# Designing a Nanobody Against an Acyl Carrier Protein

The target is an acyl carrier protein from Algoriphagus, or possibly one domain of it. Proteins of this family carry growing acyl chains during fatty acid synthesis.

Target sequence: MDDTVQTTKEKILETIIGILKKQKRFKDFEITGKTHLDRDLKMNAVEIAKFARGMEVSFGIQITSNTMVFLRDMESLVFYIDTQIFKKITQV

The site considered here is mostly helical. One stretch contributes Thr8, Lys11 and Thr15, another runs from Arg53 to Phe59, and a third includes Ile85, Lys88 and Ile89. Loop residues Gly60, Ile61, Gln62, Gln91 and Val92 complete it. The surface therefore mixes greasy side chains with charged ones.

The binder is a nanobody, a single antibody domain that usually recognizes its target through three variable loops, CDR1, CDR2 and CDR3. Its residues are numbered sequentially along the chain.

Starting design: EVQLVESGGGLVQAGGSLGLSCSASGLIFSINNMGWYRQAPGKQREFVARIYNVGLIIYADTVKGRFTISRDNAKNTVYLQMNSLKPEDTAVYYCSSYTYSNKNYWGQGTLVTVSS

Computed backbone of the complex, before any changes:
């Protein structure tokens, strides 16, 4: 497999890790797709809201507080974002 | 106030290449996600490519490997480089712009005709 292949999900993960690391507390954390917002990062409500807003702006999607109740690890967020991006692309 | 203006359309032979550009005004380009759609006669407008302000790029399967989208934020311009063109690529190509706010803007379109 050559170096030019990167899936949409991999690019989304890279992007949301970058968004999260704009918050100083997380800058030096090792964050992967399996990282959990509560167990691993112990994020408070303010940190979660800031993260959600960053993702909304970056991808042009809506992420409600109810959505964030269900999506507690990085890979579940990636899957949700991928699904929402696909819906927006197919709605013409 | 918001204006998207496509250019670069024309007649090209199958197997050839053509570059499109879209100039944007009246918006904050660096926070906008930009895209290209196309509409062939008698068909619905279909997705071609999208480039997000964060650099994520998505292509329709039918153009993947042949088309390249890019943007130049300093020039408020998005580009579509089309290579290995096929007659099936014949369409009016539309530039689009959108943000989180659900406001979608469209250009007037530029015609690309690919002859066999």
């Amino acid at each position: 497999m050559d170096d030019t292949v990167q899936t949409t999900k991999e690019k989304i993960l890279e992007t949301i890790i970058g968004i999260l690391k704009k918050q100083k507390r997380f800058k030096d954390f090792e964050i992967t797709g399996k990282t959990h917002l509560d167990r691993d990062l112990k994020m408070n409500a303010v940190e979660i809201a800031k993260f959600a807003r960053g993702m909304e702006v970056s991808f042009g999607i809506q992420i409600t507080s109810n959505t964030m109740v269900f999506l507690r690890d990085m890979e579940s967020l990636v899957f949700y974002i991928d699904t929402q991006i696909f819906k927006k692309i197919t709605q013409v | 106030e918001v204006q998207l203006v496509e250019s670069g359309g024309g007649l090209v032979q199958a197997g050839g290449s053509l570059g499109l550009s879209c100039s944007a005004s009246g918006l904050i380009f660096s926070i906008n996600n930009m895209g290209w759609y196309r509409q062939a006669p008698g068909k619905q407008r279909e997705f071609v490519a999208r480039i997000y302000n964060v650099g994520l790029i998505i292509y329709a399967d039918t153009v993947k490997g042949r088309f390249t989208i890019s943007r130049d934020n300093a020039k408020n311009t998005v580009y579509l480089q089309m290579n290995s063109l096929k007659p099936e690529d014949t369409a009016v190509y539309y530039c689009s712009s959108y943000t989180y706010s659900n406001k979608n803007y469209w250009g007037q379109g530029t015609l690309v005709t690919v002859s066999s």

Structures and binding effects alike are computed here, and experiments could disagree with them. The starting design has no reliably predicted placement on the target, so its contacts cannot be stated. Each design below is compared with the best design so far, which at first is this one.

## 1. L56T

Replacing Leu56 in the binder's CDR2 with threonine is predicted to weaken binding, so Leu56 stays. Threonine is smaller and more polar, and the loss of greasy surface may matter. Neither version has a dependable placement, so no contact can confirm this.

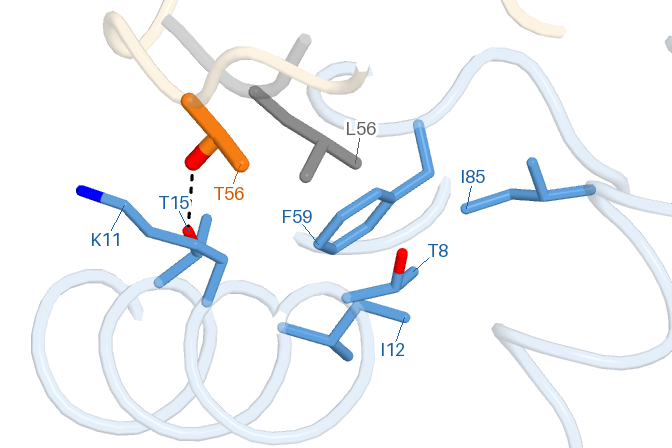
Close-up of L56T, with the old side chain gray, the new one orange, and target residues Thr8, Lys11, Ile12, Thr15, Phe59 and Ile85 blue. Only one of the repeated predictions is pictured each time, with dashes for its possible hydrogen bonds; the text goes by what most predictions agree on, which may be fewer bonds.

## 2. N33L

In CDR1, the replacement N33L underperforms in silico, and Asn33 is kept. It exchanges a polar amide for a greasy side chain of similar size. The contacts are unresolved before and after, leaving the result unexplained.

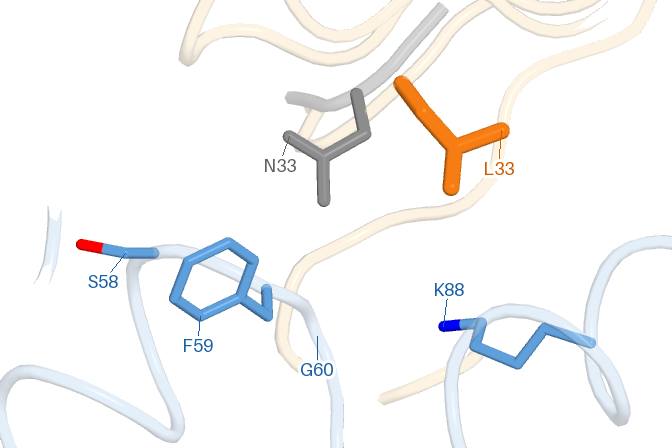
Close-up of N33L with target residues Ser58, Phe59, Gly60 and Lys88.

## 3. V54Y

The calculation disfavors V54Y, a replacement in CDR2, and the best design so far is unchanged. Tyrosine is much bulkier than valine and adds a hydroxyl. Its extra size may be hard to accommodate, though no trustworthy placement shows a clash.

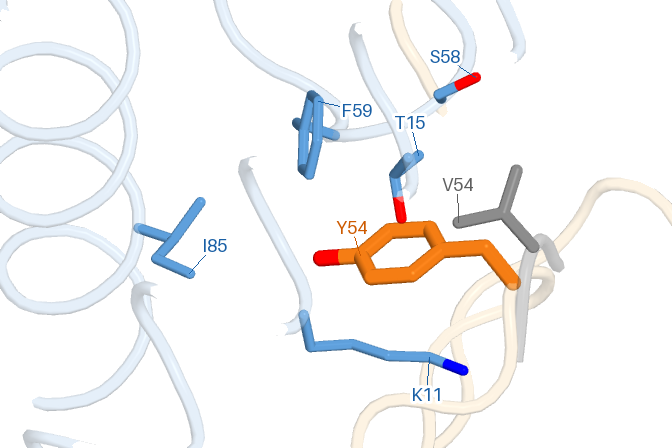
Close-up of V54Y with target residues Lys11, Thr15, Ser58, Phe59 and Ile85.

## 4. R50K

R50K, at the start of CDR2, is predicted to weaken binding; Arg50 remains. Both side chains are positively charged, so keeping the charge is evidently not enough to keep the prediction. What arginine contributes cannot be read from the contacts, which are uncertain in both versions.

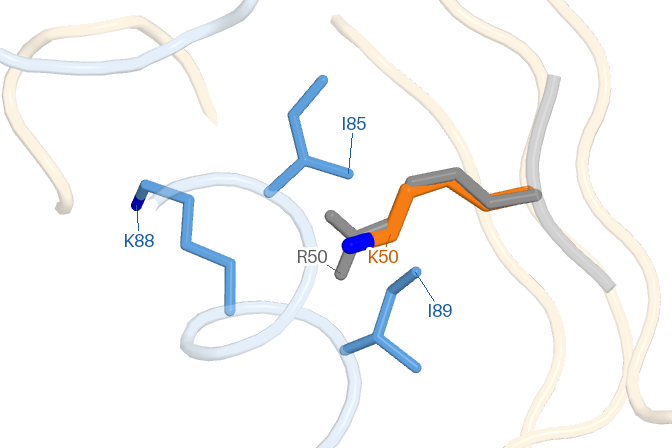
Close-up of R50K with target residues Ile85, Lys88 and Ile89.

## 5. I58F

With I58F, also in CDR2, the design underperforms in silico, and Ile58 is retained. Phenylalanine is still greasy, but it is larger and aromatic. Hydrophobicity alone therefore does not secure a good result here, and the unresolved interface offers no further explanation.

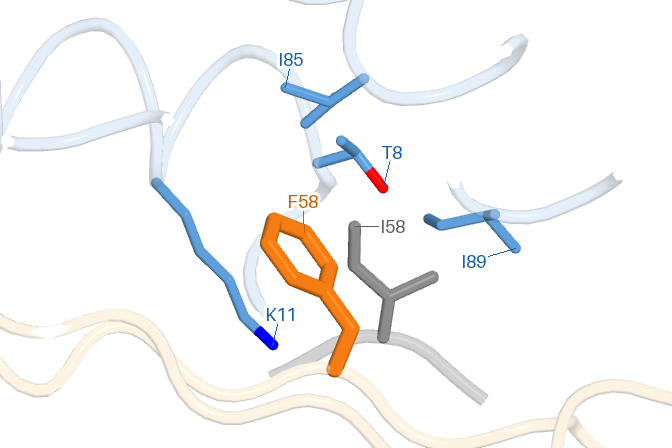
Close-up of I58F with target residues Thr8, Lys11, Ile85 and Ile89.

## 6. L56K

At position 56 again, L56K is disfavored by the calculation and is not carried forward. A long, positively charged side chain takes the place of a greasy one. As with threonine, lost hydrophobicity is a plausible reason, but there are no reliable contacts to test it against.

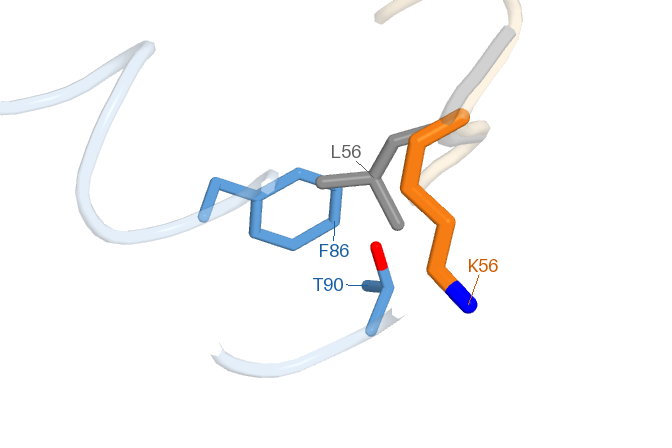
Close-up of L56K, with the old binder laid onto the new pose, and target residues Phe86 and Thr90.

## 7. N102Y

N102Y, in CDR3, is predicted to weaken binding, so Asn102 stays in place. The replacement trades a compact amide for a large aromatic ring. Added aromatic surface does not help in this prediction, and the contacts, uncertain on both sides of the comparison, do not say why.

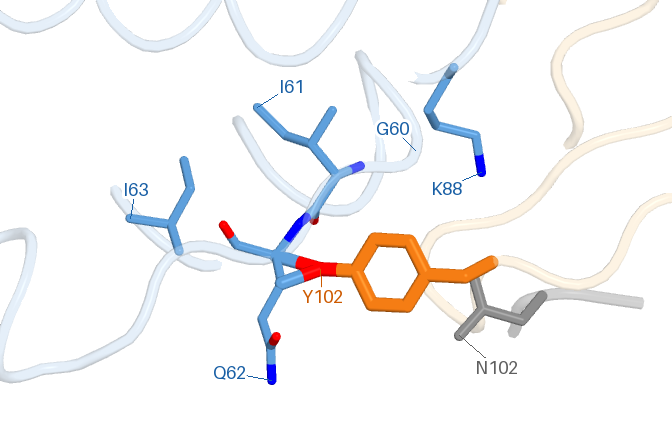
Close-up of N102Y with target residues Gly60, Ile61, Gln62, Ile63 and Lys88.

## 8. L56Y

The replacement L56Y underperforms in silico, leaving Leu56 in the best design so far. Tyrosine offers more surface than leucine, but also a ring and a polar hydroxyl. More size is evidently no remedy at this position, although neither version's contacts can be trusted enough to show the cause.

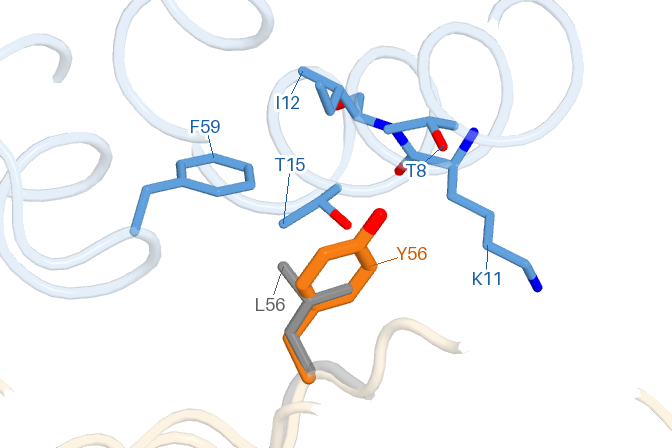
Close-up of L56Y, with the old binder laid onto the new pose, and target residues Thr8, Lys11, Ile12, Thr15 and Phe59.

## 9. I58V

The calculation disfavors I58V, and Ile58 is kept once more. Valine resembles isoleucine but is slightly smaller. Together with the result for phenylalanine, this suggests that side-chain size matters at position 58, an inference that still lacks a dependable placement behind it.

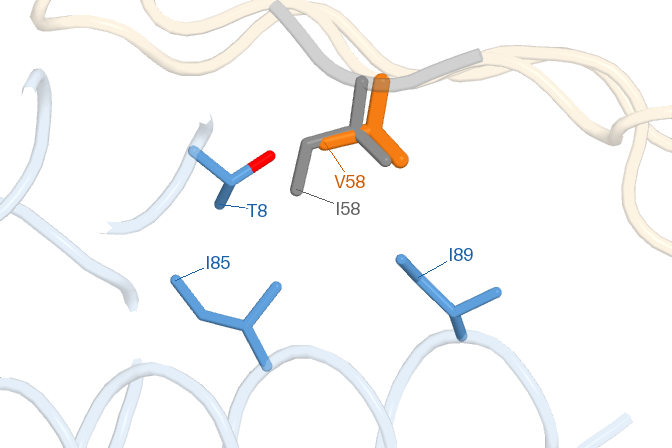
Close-up of I58V with target residues Thr8, Ile85 and Ile89.

## 10. Y52D

In CDR2, Y52D is predicted to weaken binding and is set aside. A large aromatic side chain gives way to a small, negatively charged one. Losing the ring may be costly, but the old and new contacts are both unresolved.

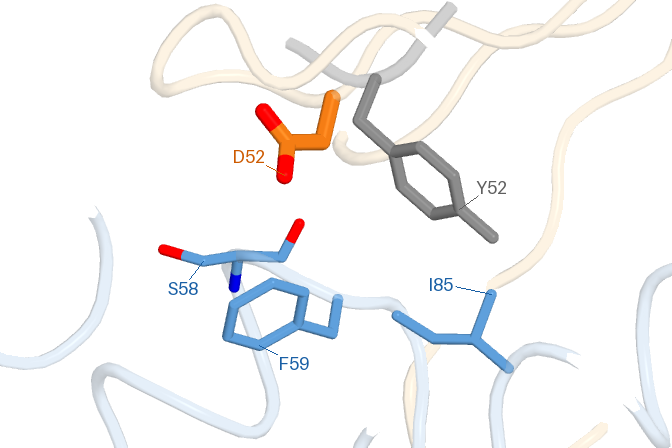
Close-up of Y52D with target residues Ser58, Phe59 and Ile85.

## 11. L56V

L56V underperforms in silico, so Leu56 still stands. This replacement keeps the greasy character and removes only some bulk. Position 56 thus seems to need leucine's size as well as its hydrophobicity, though the missing contacts keep that tentative.

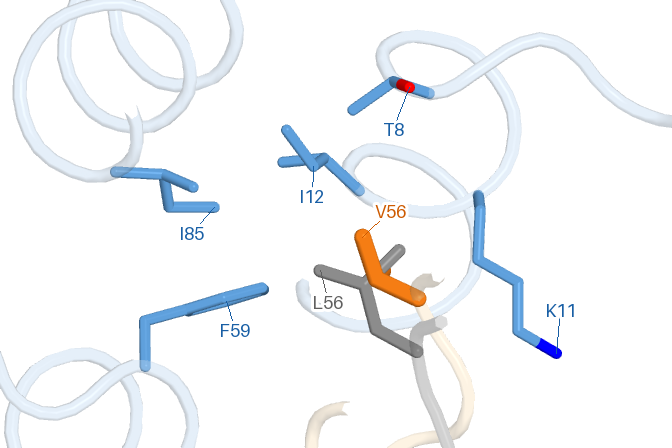
Close-up of L56V with target residues Thr8, Lys11, Ile12, Phe59 and Ile85.

## 12. T99N

For T99N, in CDR3, the calculation sees essentially no difference, and the best design so far keeps Thr99. Asparagine brings an amide in place of threonine's hydroxyl and methyl. With no reliable placement for either version, there is no contact-based account of this near tie.

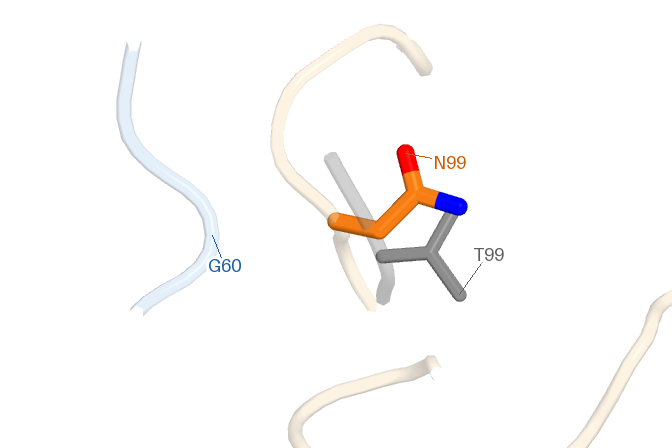
Close-up of T99N with target residue Gly60.

## 13. Y100E

Y100E, in CDR3, is favored by the calculation and becomes the best design so far. The tyrosine's contacts are unknown, but the new Glu100 has a confidently predicted position. It forms a salt bridge with the target's Arg53 and packs against Val57 and Gly60. The pairing of opposite charges probably contributes to the gain.

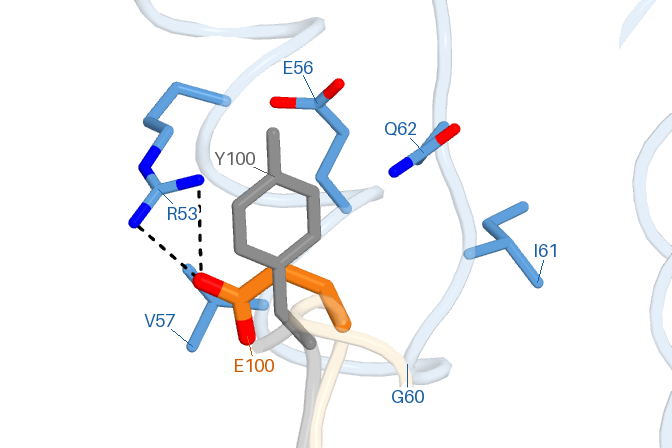
Close-up of Y100E with target residues Arg53, Glu56, Val57, Gly60, Ile61 and Gln62.

## 14. Y52R

Built on the design with Glu100, Y52R is predicted to weaken binding by a large margin, and Tyr52 is retained. In the best design so far, that tyrosine rests against the target's Phe59 and Ile85. With arginine, the placement is no longer reliable. Swapping an aromatic ring for a charged chain likely suits this greasy patch poorly, in keeping with the earlier aspartate result.

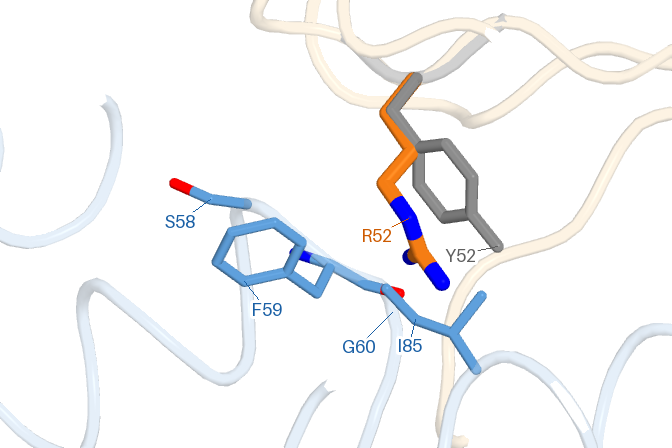
Close-up of Y52R, with the variant laid onto the earlier design's pose, and target residues Ser58, Phe59, Gly60 and Ile85.

## 15. T99S

T99S outperforms the best design so far in silico by a large margin and takes its place. Yet the residue itself does little: Thr99 only grazes the target's Gly60, and Ser99 lightly touches Gly60 and Lys88.

Elsewhere, the binder's Asn32 side chain gains a hydrogen bond to the backbone of the target's Val57. Meanwhile, Asn53 loses its side-chain bond to that same residue's backbone, and Tyr52 loses its packing against Ile85. These mixed changes do not explain so large a gain.

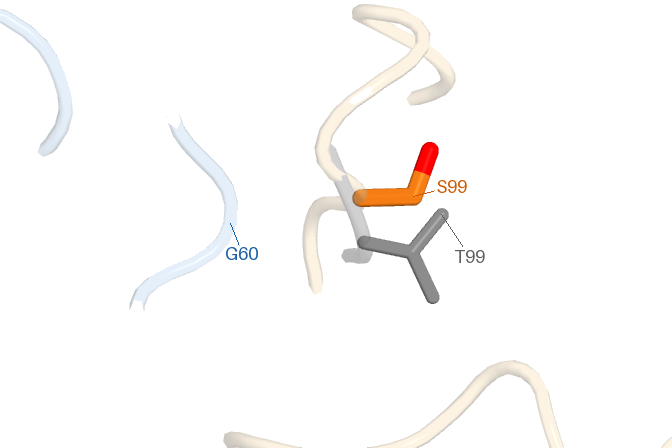
Close-up of T99S with target residue Gly60.

## 16. Y52W

On the design with Glu100 and Ser99, Y52W is predicted to strengthen binding and is carried forward. Tyr52 packs only against the target's Phe59 at this stage. Trp52 keeps that contact, adds packing against Ile85 and Ile89, and makes a side-chain hydrogen bond to the backbone of Phe59. Its larger aromatic surface is a likely reason for the improvement.

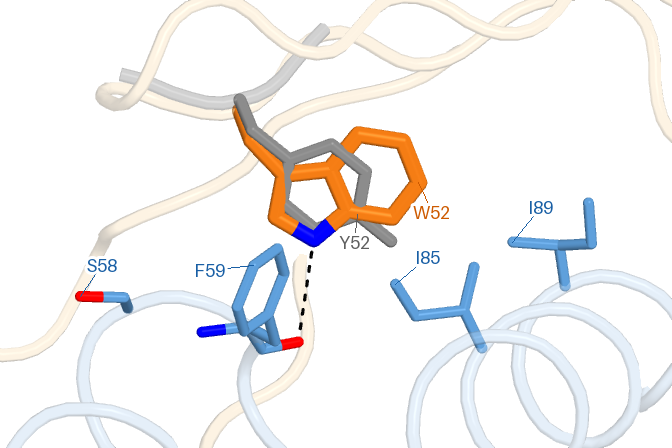
Close-up of Y52W with target residues Ser58, Phe59, Ile85 and Ile89.

## 17. E100Y

E100Y, which restores the original tyrosine within the improved design, is disfavored by the calculation, so Glu100 stays. The glutamate packs against the target's Arg53, Glu56, Val57 and Gly60 and holds a salt bridge with Arg53. Tyr100 keeps only the contact with Gly60. The binder's Val54 gains packing against Ser58, but this does not make up the difference. Losing the charge pairing is a probable cause.

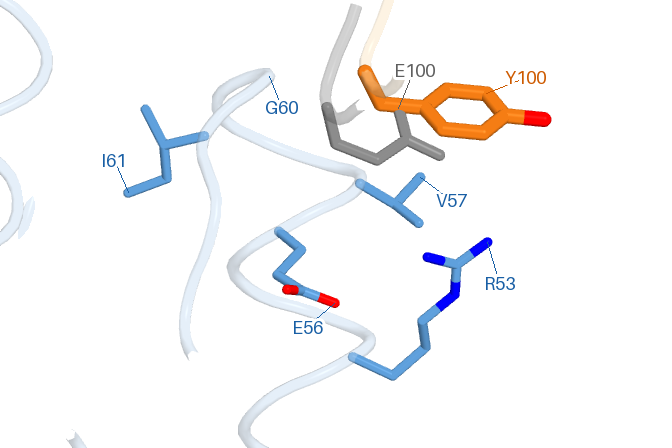
Close-up of E100Y with target residues Arg53, Glu56, Val57, Gly60 and Ile61.

## 18. N32F

In CDR1, N32F underperforms in silico, and Asn32 is kept. The asparagine side chain hydrogen-bonds to the backbone of the target's Val57, whereas Phe32 makes no lasting contact with the target. Phenylalanine's side chain cannot form that conventional hydrogen bond, which may account for the loss.

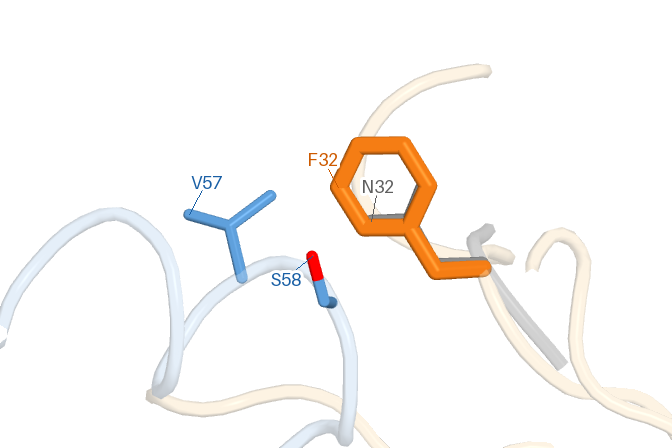
Close-up of N32F with target residues Val57 and Ser58.

## The best design overall

The best design overall combines Y100E, T99S and Y52W. It is predicted to bind far better than the starting design, and its placement on the target is now confident.

Final design: EVQLVESGGGLVQAGGSLGLSCSASGLIFSINNMGWYRQAPGKQREFVARIWNVGLIIYADTVKGRFTISRDNAKNTVYLQMNSLKPEDTAVYYCSSYSESNKNYWGQGTLVTVSS

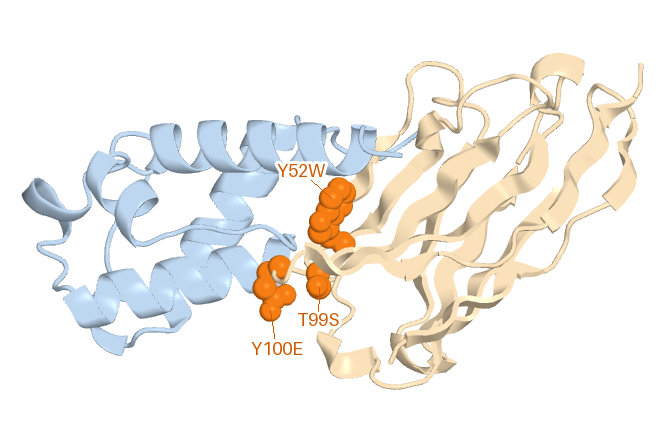
The whole final complex, with the target pale blue, the binder pale orange, and the side chains that differ from the start shown as orange spheres.

## What this target wants from a binder

The predictions favor an acid at position 100, facing the target's Arg53. Glutamate beats tyrosine there in both designs that compare them. At position 52 they favor a large aromatic side chain against Phe59, Ile85 and Ile89: tryptophan surpasses tyrosine, while aspartate and arginine both do worse.

In the final model, Leu56 packs against Thr8, Lys11 and Phe59, and Ile58 against Ile89. Every alternative tried at these two positions is disfavored, so medium-sized, greasy side chains look best. Those tests, however, were made before the binder had a reliable placement. The same caution applies to Val54, whose backbone bonds to Lys11 while it packs against Thr15, and to Asn102, which bonds to Lys88. Tyrosine is disfavored at both.

Asn32 is worth keeping for its polar link to Val57's backbone. Serine at position 99 is strongly favored over threonine, but for reasons the contacts do not reveal. Asn33 and Arg50 also outperform their single alternatives, without a contact to explain why.

Framework residues Tyr37, Arg45 and Phe47 support the edge around Ile89 and Val92, and Tyr98 packs against Gly60 and Lys88; none of these four was varied. Overall, the predictions favor matching greasy surface with well-sized greasy or aromatic groups and answering Arg53 with negative charge. They advise against placing charge at positions 52 or 56, or assuming that a bulkier side chain will always help.